A minibinder for a YlxR domain-containing protein

The target is a YlxR domain-containing protein from a Paracoccaceae bacterium, and the sequence used here may be a single domain of it.

Target sequence: MENLCEKKMCHITKKMHPSEVMIRFVLSPSNVFTLDLFNEFDGKEFYVLASRKILIKMKDFASNKFGRDFQQENLISRIDSILLKRIVSLIALSRKAGKVIIGHEQIQRYLLTNKIELLLQARDGSENRKKSLALPRSQTSRINCLNRKELGIPFRRDAITNVGFLKSSFTNPLIFDTARLGNLRSC

The site runs along a target helix that carries the positively charged R78, K85, R86, R95 and K96 alongside the hydrophobic I82 and L93. Nearby target loops contribute L37, F38, E40, F41 and R156, with F170 also in reach. The binder is a 64-residue helical protein that meets this surface mainly through its second and third helices.

Starting binder: MENRKEIFRELVKMIRRADHENYEEVMPKVLRELEKVNFTEEELEELAKVMQKKIKEFIREEEE

Folding the sequences together gives this model.
Amino acid sequence: MENLCEKKMCHITKKMHPSEVMIRFVLSPSNVFTLDLFNEFDGKEFYVLASRKILIKMKDFASNKFGRDFQQENLISRIDSILLKRIVSLIALSRKAGKVIIGHEQIQRYLLTNKIELLLQARDGSENRKKSLALPRSQTSRINCLNRKELGIPFRRDAITNVGFLKSSFTNPLIFDTARLGNLRSC
Amino acid sequence: MENRKEIFRELVKMIRRADHENYEEVMPKVLRELEKVNFTEEELEELAKVMQKKIKEFIREEEE
Repeated sequence: MENLCEKKMCHITKKMHPSEVMIRFVLSPSNVFTLDLFNEFDGKEFYVLASRKILIKMKDFASNKFGRDFQQENLISRIDSILLKRIVSLIALSRKAGKVIIGHEQIQRYLLTNKIELLLQARDGSENRKKSLALPRSQTSRINCLNRKELGIPFRRDAITNVGFLKSSFTNPLIFDTARLGNLRSC
Repeated sequence: MENRKEIFRELVKMIRRADHENYEEVMPKVLRELEKVNFTEEELEELAKVMQKKIKEFIREEEE
């Protein structure tokens, strides 16, 4: 897993961004240009910002440079779907490992003791509720990428609005997946 | 003989048999089985690796 806050250059914009909001592509030695969401393939690497606009431009780059056409609607929706699948799985495993805090009062208590490394808040949740959990700590990642229904899936509930995560082997992968999905869904 | 080991193996089989189309139907069943047994963090990390391997296959299916 890549280090959090490590910066990578976006191939399209030539600007540096945190690695957790980047999407990796790889050109194999046989000139196959491939999506690499989880850093598993060898070859010449290309990073781009996780956003719809940038992914559309990456499609044009791949077509012009390598004569390869991506179906951009399929690419973007597939990235979203794959990230969502892994996020739901990691949340469920974190919950089973006893590393998840739910409930407004419990989350507030753990935030005050600086034990929460990641706070997921539903995009369609109450703004007053979201603000009431605000703490001025730079070490807690606060991410809005899932709606209430999606957050409810790993808890087998119709809806969840806030989920806090303690330190575990699942939390850094979650931060990477949720940061990229949040950026993808906002841009 | 530990019932936990058999349930773990069944979970791995369920995940390995999933595909891109039915994953959303398989995962609720996996979550239900997870509720029945307390696994160690090490066992949960191993399940995460199995899930990650399956999800990586969905990327390859898109490229084909």

All structures and effects described here come from computer predictions evaluated at the interface, not from experiments. Each mutant is made from, and compared with, the best design so far, called the working design.

The first mutant changes E to D at position 41, in the binder's third helix, where the glutamate only grazes target K99 and S168. Predicted affinity is essentially unchanged. The shorter aspartate brushes target A97 instead, and with such light contact either way, side-chain length probably matters little. E41 stays.

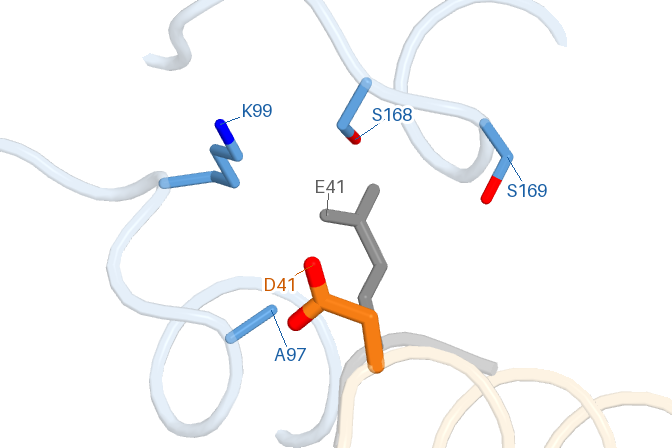
E to D at binder position 41 near target A97, K99, S168 and S169, with the old side chain gray, the new one orange and target residues blue. Throughout, dashed lines are the polar contacts of just the one model drawn; a bond that most other predictions lack is treated as absent in the text.

Next comes E to L at position 35, in the second helix. This glutamate forms salt bridges, pairings of opposite charges, with target R95 and R156. Predicted affinity falls sharply. The mutant cannot be placed on the target with confidence, so there are no new contacts to interpret. Leucine has no charge to offer the arginines, which is the likely problem, and E35 is retained.

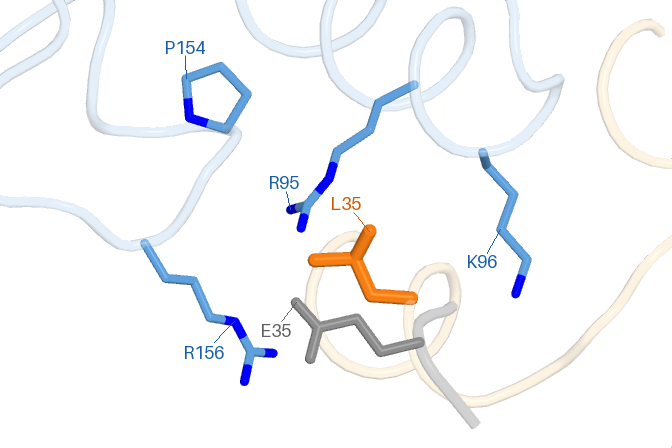
E to L at binder position 35, with target R95, K96, P154 and R156.

In the third helix, I to T at position 55 replaces a side chain that rests against target F38, K85 and R86. Predicted affinity falls. Threonine keeps only the F38 contact, and binder Y23 loses its hold on target K85 and S89, although some contacts form elsewhere. Lysine and arginine have long hydrocarbon stems beneath their charged tips, and isoleucine probably covers these better than the smaller, polar threonine. The working design keeps I55.

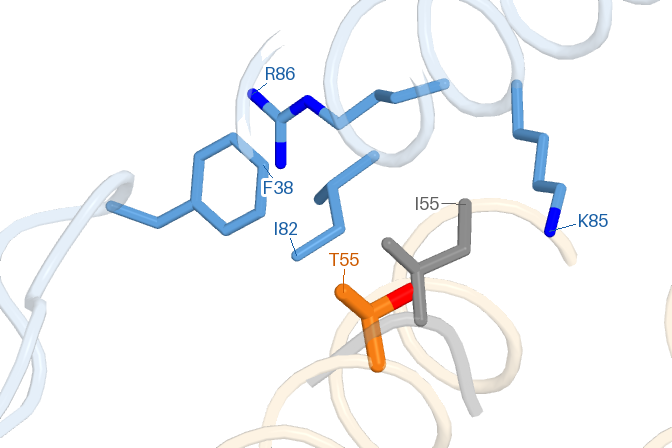
I to T at binder position 55, with target F38, I82, K85 and R86.

The substitution E to Q at position 62 removes a charge from the binder's tail, where the glutamate lies against target R78. Predicted affinity holds steady. Glutamine maintains the contact and adds a hydrogen bond to R78, but an exposed hydrogen bond competes with water and may be worth little. The substitution is not adopted.

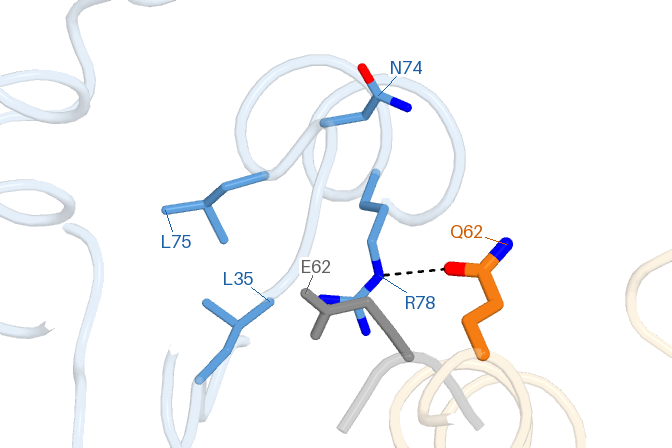
E to Q at binder position 62, with target L35, N74, L75 and R78.

Another mutant changes L to F at position 47, a third-helix leucine that just reaches target L93. There is a large fall in predicted affinity. Phenylalanine does make fuller contact with L93, while binder I59, further along the helix, loses target L37. The contacts hardly explain so large an effect, though the ring may be too bulky and shift the helix. L47 remains.

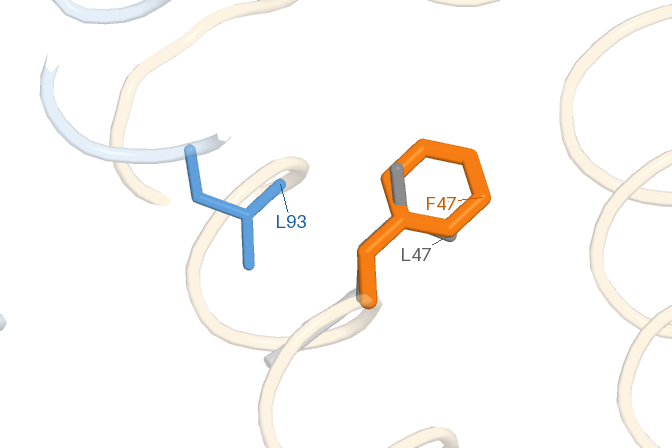
L to F at binder position 47, with target L93.

One turn or so along that helix is Q to T at position 52, where the glutamine hydrogen-bonds to target R86. Predicted affinity rises. Threonine sits against R86 without that bond in this model, and binder L47 and M51 gain contact with target L93 and S89, respectively. A shorter side chain may let the helix settle closer. This mutant becomes the working design.

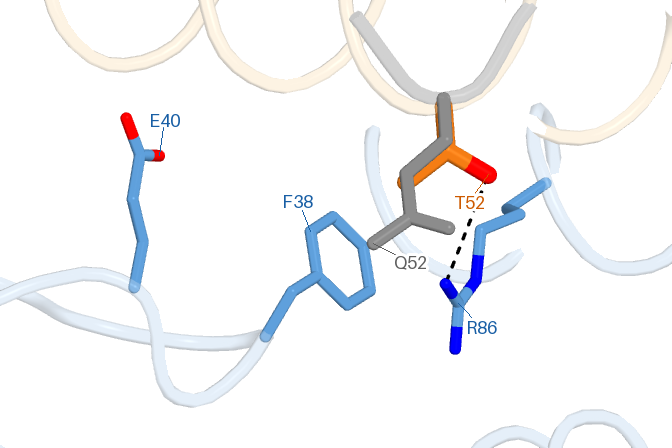
Q to T at binder position 52, with target F38, E40 and R86.

With T52 in place, the next substitution is E to T at position 45. This third-helix glutamate hydrogen-bonds to target S169 and touches both it and F170. Predicted affinity stays about level. Threonine preserves the hydrogen bond but loses the packing, and binder E41 picks up a bond to the S169 backbone, perhaps compensating. The contacts just gained by binder L47 and M51 also disappear, so they may not be the whole explanation for the previous result. E45 is kept.

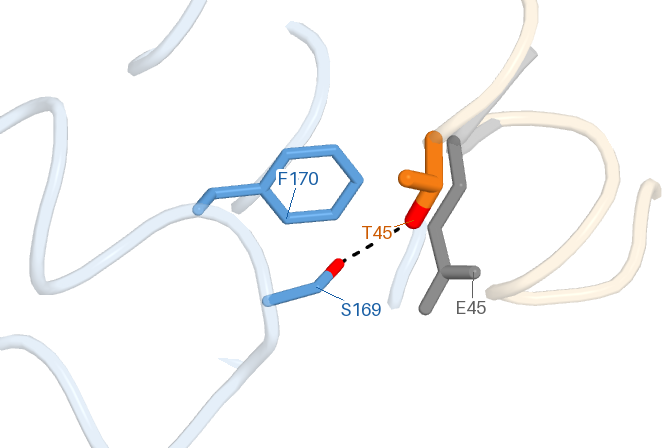
E to T at binder position 45, with target S169 and F170.

The substitution E to Q at position 62 is now tried alongside T52, with the glutamate still resting on target R78. Again, predicted affinity hardly moves. Glutamine adds the same hydrogen bond, suggesting that this position does not need a negative charge. The working design is unchanged.

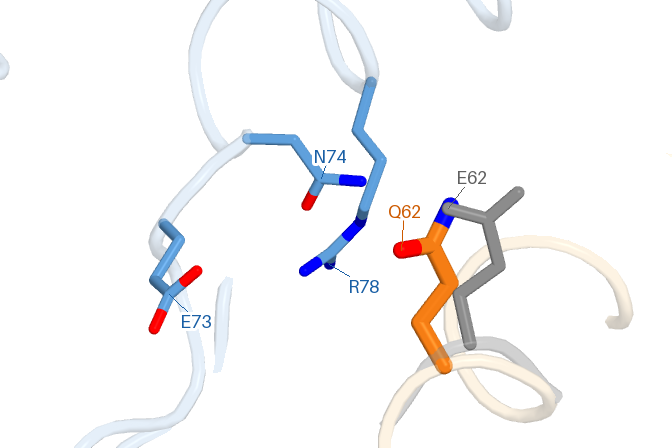
E to Q at binder position 62, with target E73, N74 and R78.

In the second helix, Y to M at position 23 replaces a tyrosine that lies against target K85 and hydrogen-bonds to S89. The result is a fall in predicted affinity. Methionine still reaches K85 but has no hydroxyl for S89, and other contacts lapse, including the bridge from binder E35 to target R156. Tyrosine probably suits this spot because it offers both a flat surface and a polar tip, and it stays.

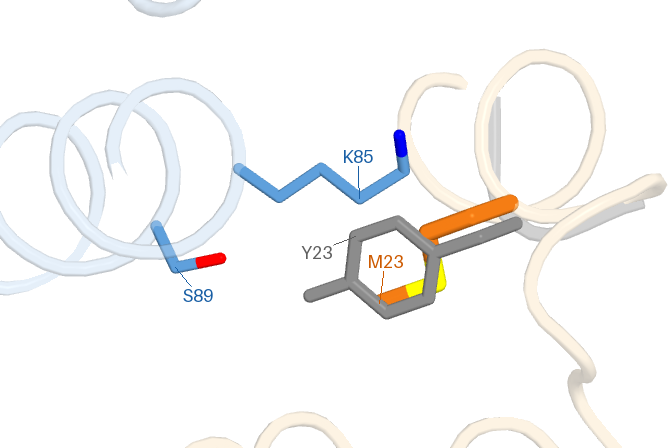
Y to M at binder position 23, with target K85 and S89.

The next mutant revisits L to F at position 47, where the leucine now sits snugly against target L93. Predicted affinity falls, though less steeply than before. Phenylalanine keeps that contact, but binder M51 loses target S89 and L93. In both attempts, another residue of the same helix loses contact, which is consistent with crowding by the ring. Leucine is retained.

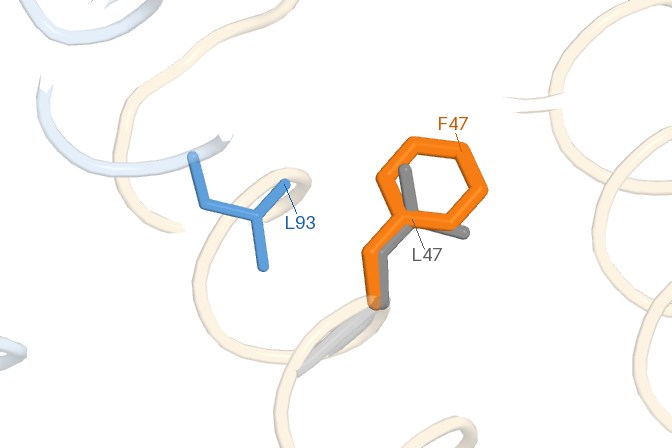
L to F at binder position 47, with target L93.

Near the end of the third helix, R to Y at position 60 replaces an arginine that forms a salt bridge with target E40 and leans on F41. Predicted affinity is much the same. Tyrosine touches target T34 and F41 and hydrogen-bonds to the backbone of target L35, while binder K56 takes over the E40 bridge. The gains and losses seem to cancel, and R60 stays.

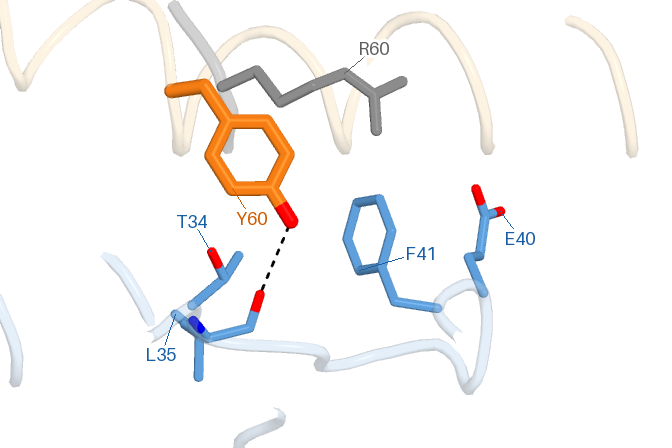
R to Y at binder position 60, with target T34, L35, E40 and F41.

In the tail, E to I at position 63 replaces a glutamate paired with target R68. No clear change in predicted affinity follows. Isoleucine gives up the salt bridge and rests against target T34, probably an even trade at a flexible chain end. E63 remains.

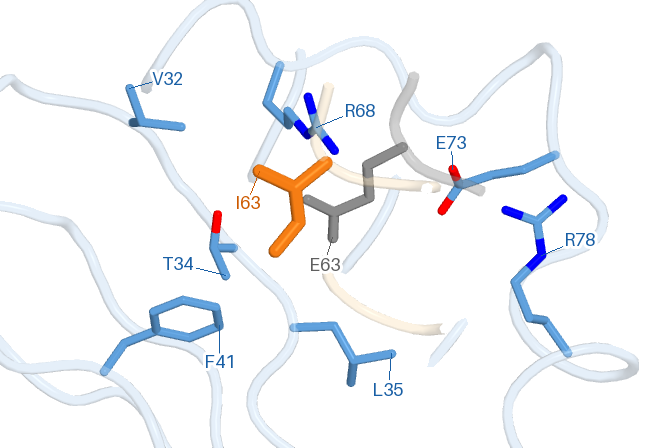
E to I at binder position 63, with target V32, T34, L35, F41, R68, E73 and R78.

The next substitution is P to E at position 28, a second-helix proline with no consistent target contact. Predicted affinity rises. The glutamate has no consistent contact either, and binder E35 and M51 lose target R156 and S89, respectively, so the contacts do not explain the gain. Removing a proline may steady the helix, or the added negative charge may suit the positive site from a distance. The working design now carries E28 and T52.

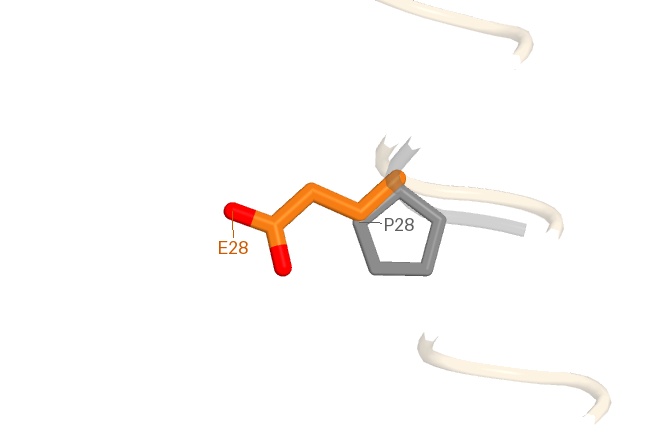
P to E at binder position 28, with no target residue close enough to be drawn.

On this background, E to L at position 35 is tried again, with the glutamate now bridging only to target R95. Predicted affinity falls, less severely than the first time. Leucine merely skims target K96 and R156, and binder E63 loses a bridge to target R78. Both results suggest that a negative charge beside R95 is valuable, so E35 is kept.

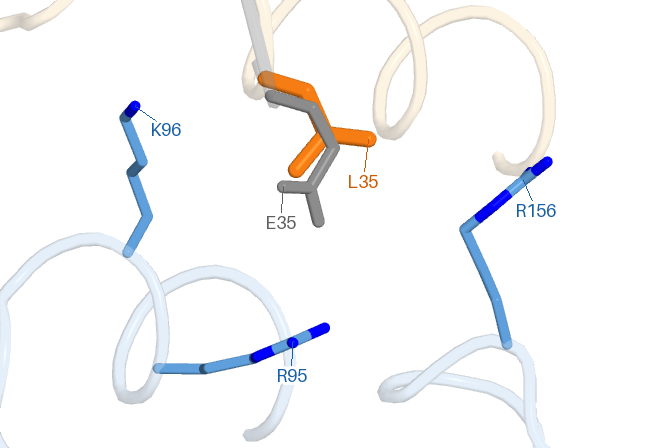
E to L at binder position 35, with target R95, K96 and R156.

The following mutant combines M to W at position 27, R to D at position 32 and I to V at position 59. In the second helix, the methionine touches target S89, and the arginine sits against the similarly charged target R156. In the third, the isoleucine nestles among target L35, L37, F38 and I82. Predicted affinity rises. Tryptophan spans target S89 and L93, aspartate forms a salt bridge with R156, and valine keeps the same hydrophobic partners. Binder L31 also shifts from target A92 to R156. Turning repulsion into attraction and covering more surface are both plausible reasons, but no substitution was tested alone, so none can be credited individually. All three enter the working design.

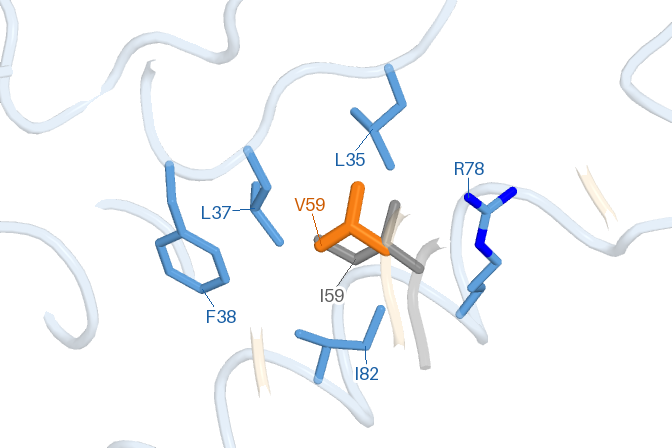
I to V at binder position 59, with target L35, L37, F38, R78 and I82.

Then comes L to P at position 31, a second-helix leucine lying against target R156. Predicted affinity falls steeply. Proline still touches R156, but binder Y23 loses its hydrogen bond to target S89, and binder W27 exchanges its packing against target S89 and L93 for a hydrogen bond to S89. Proline cannot donate a backbone hydrogen bond, so it probably distorts the helix that positions these residues. L31 stays.

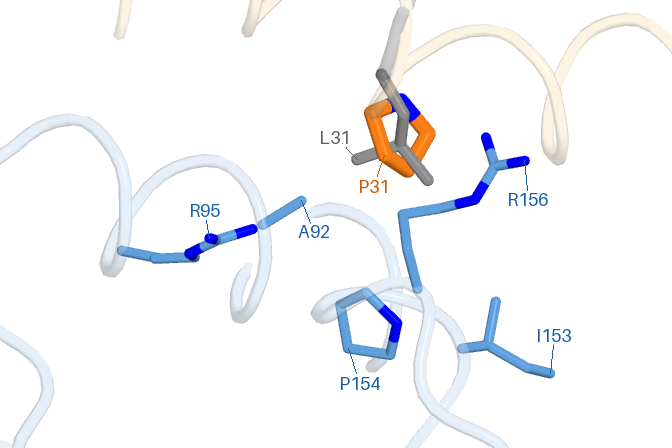
L to P at binder position 31, with target A92, R95, I153, P154 and R156.

The best design overall therefore carries W27, E28, D32, T52 and V59. Its predicted affinity is far above that of the starting binder, and its interface is modelled with confidence. In this model, binder E28 also bridges to target R156 and binder T52 hydrogen-bonds to target R86, contacts not seen when those substitutions were introduced.

Final binder: MENRKEIFRELVKMIRRADHENYEEVWEKVLDELEKVNFTEEELEELAKVMTKKIKEFVREEEE

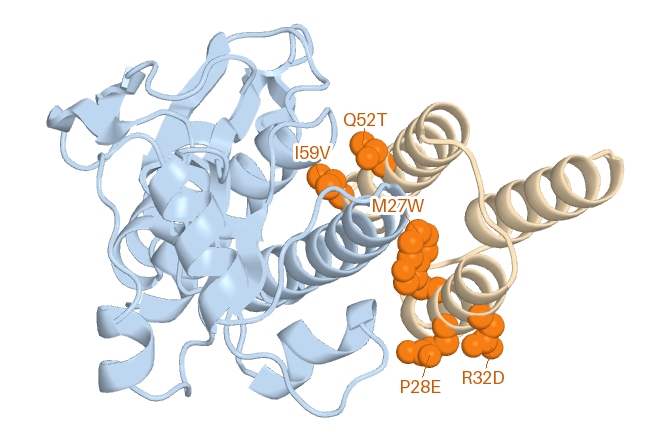
The whole final complex, with the target pale blue, the binder pale orange and side chains that differ from the start as orange spheres.

The predictions favor a binder that combines negative charge on its second helix with well-fitted hydrophobic side chains on its third. For charge, they favor glutamate at binder position 35 facing target R95, and the best design adds acidic residues at 28 and 32 around target R156. For packing, they favor isoleucine at binder position 55 against target F38, K85 and R86, leucine at 47 beside target L93, and a compact threonine at 52 against target R86. Tyrosine at binder position 23 serves target K85 and S89. The best design also has tryptophan at 27 over target S89 and L93, and valine at 59 in the target's hydrophobic patch around L37, F38 and I82, though their separate contributions are unknown.

Binder positions 41, 45, 60, 62 and 63 tolerate the substitutions tried with little predicted effect. The predictions argue against losing the charge at binder position 35, placing a small polar residue at 55, giving up the tyrosine at 23, enlarging 47 to phenylalanine, or putting proline in the second helix at 28 or 31.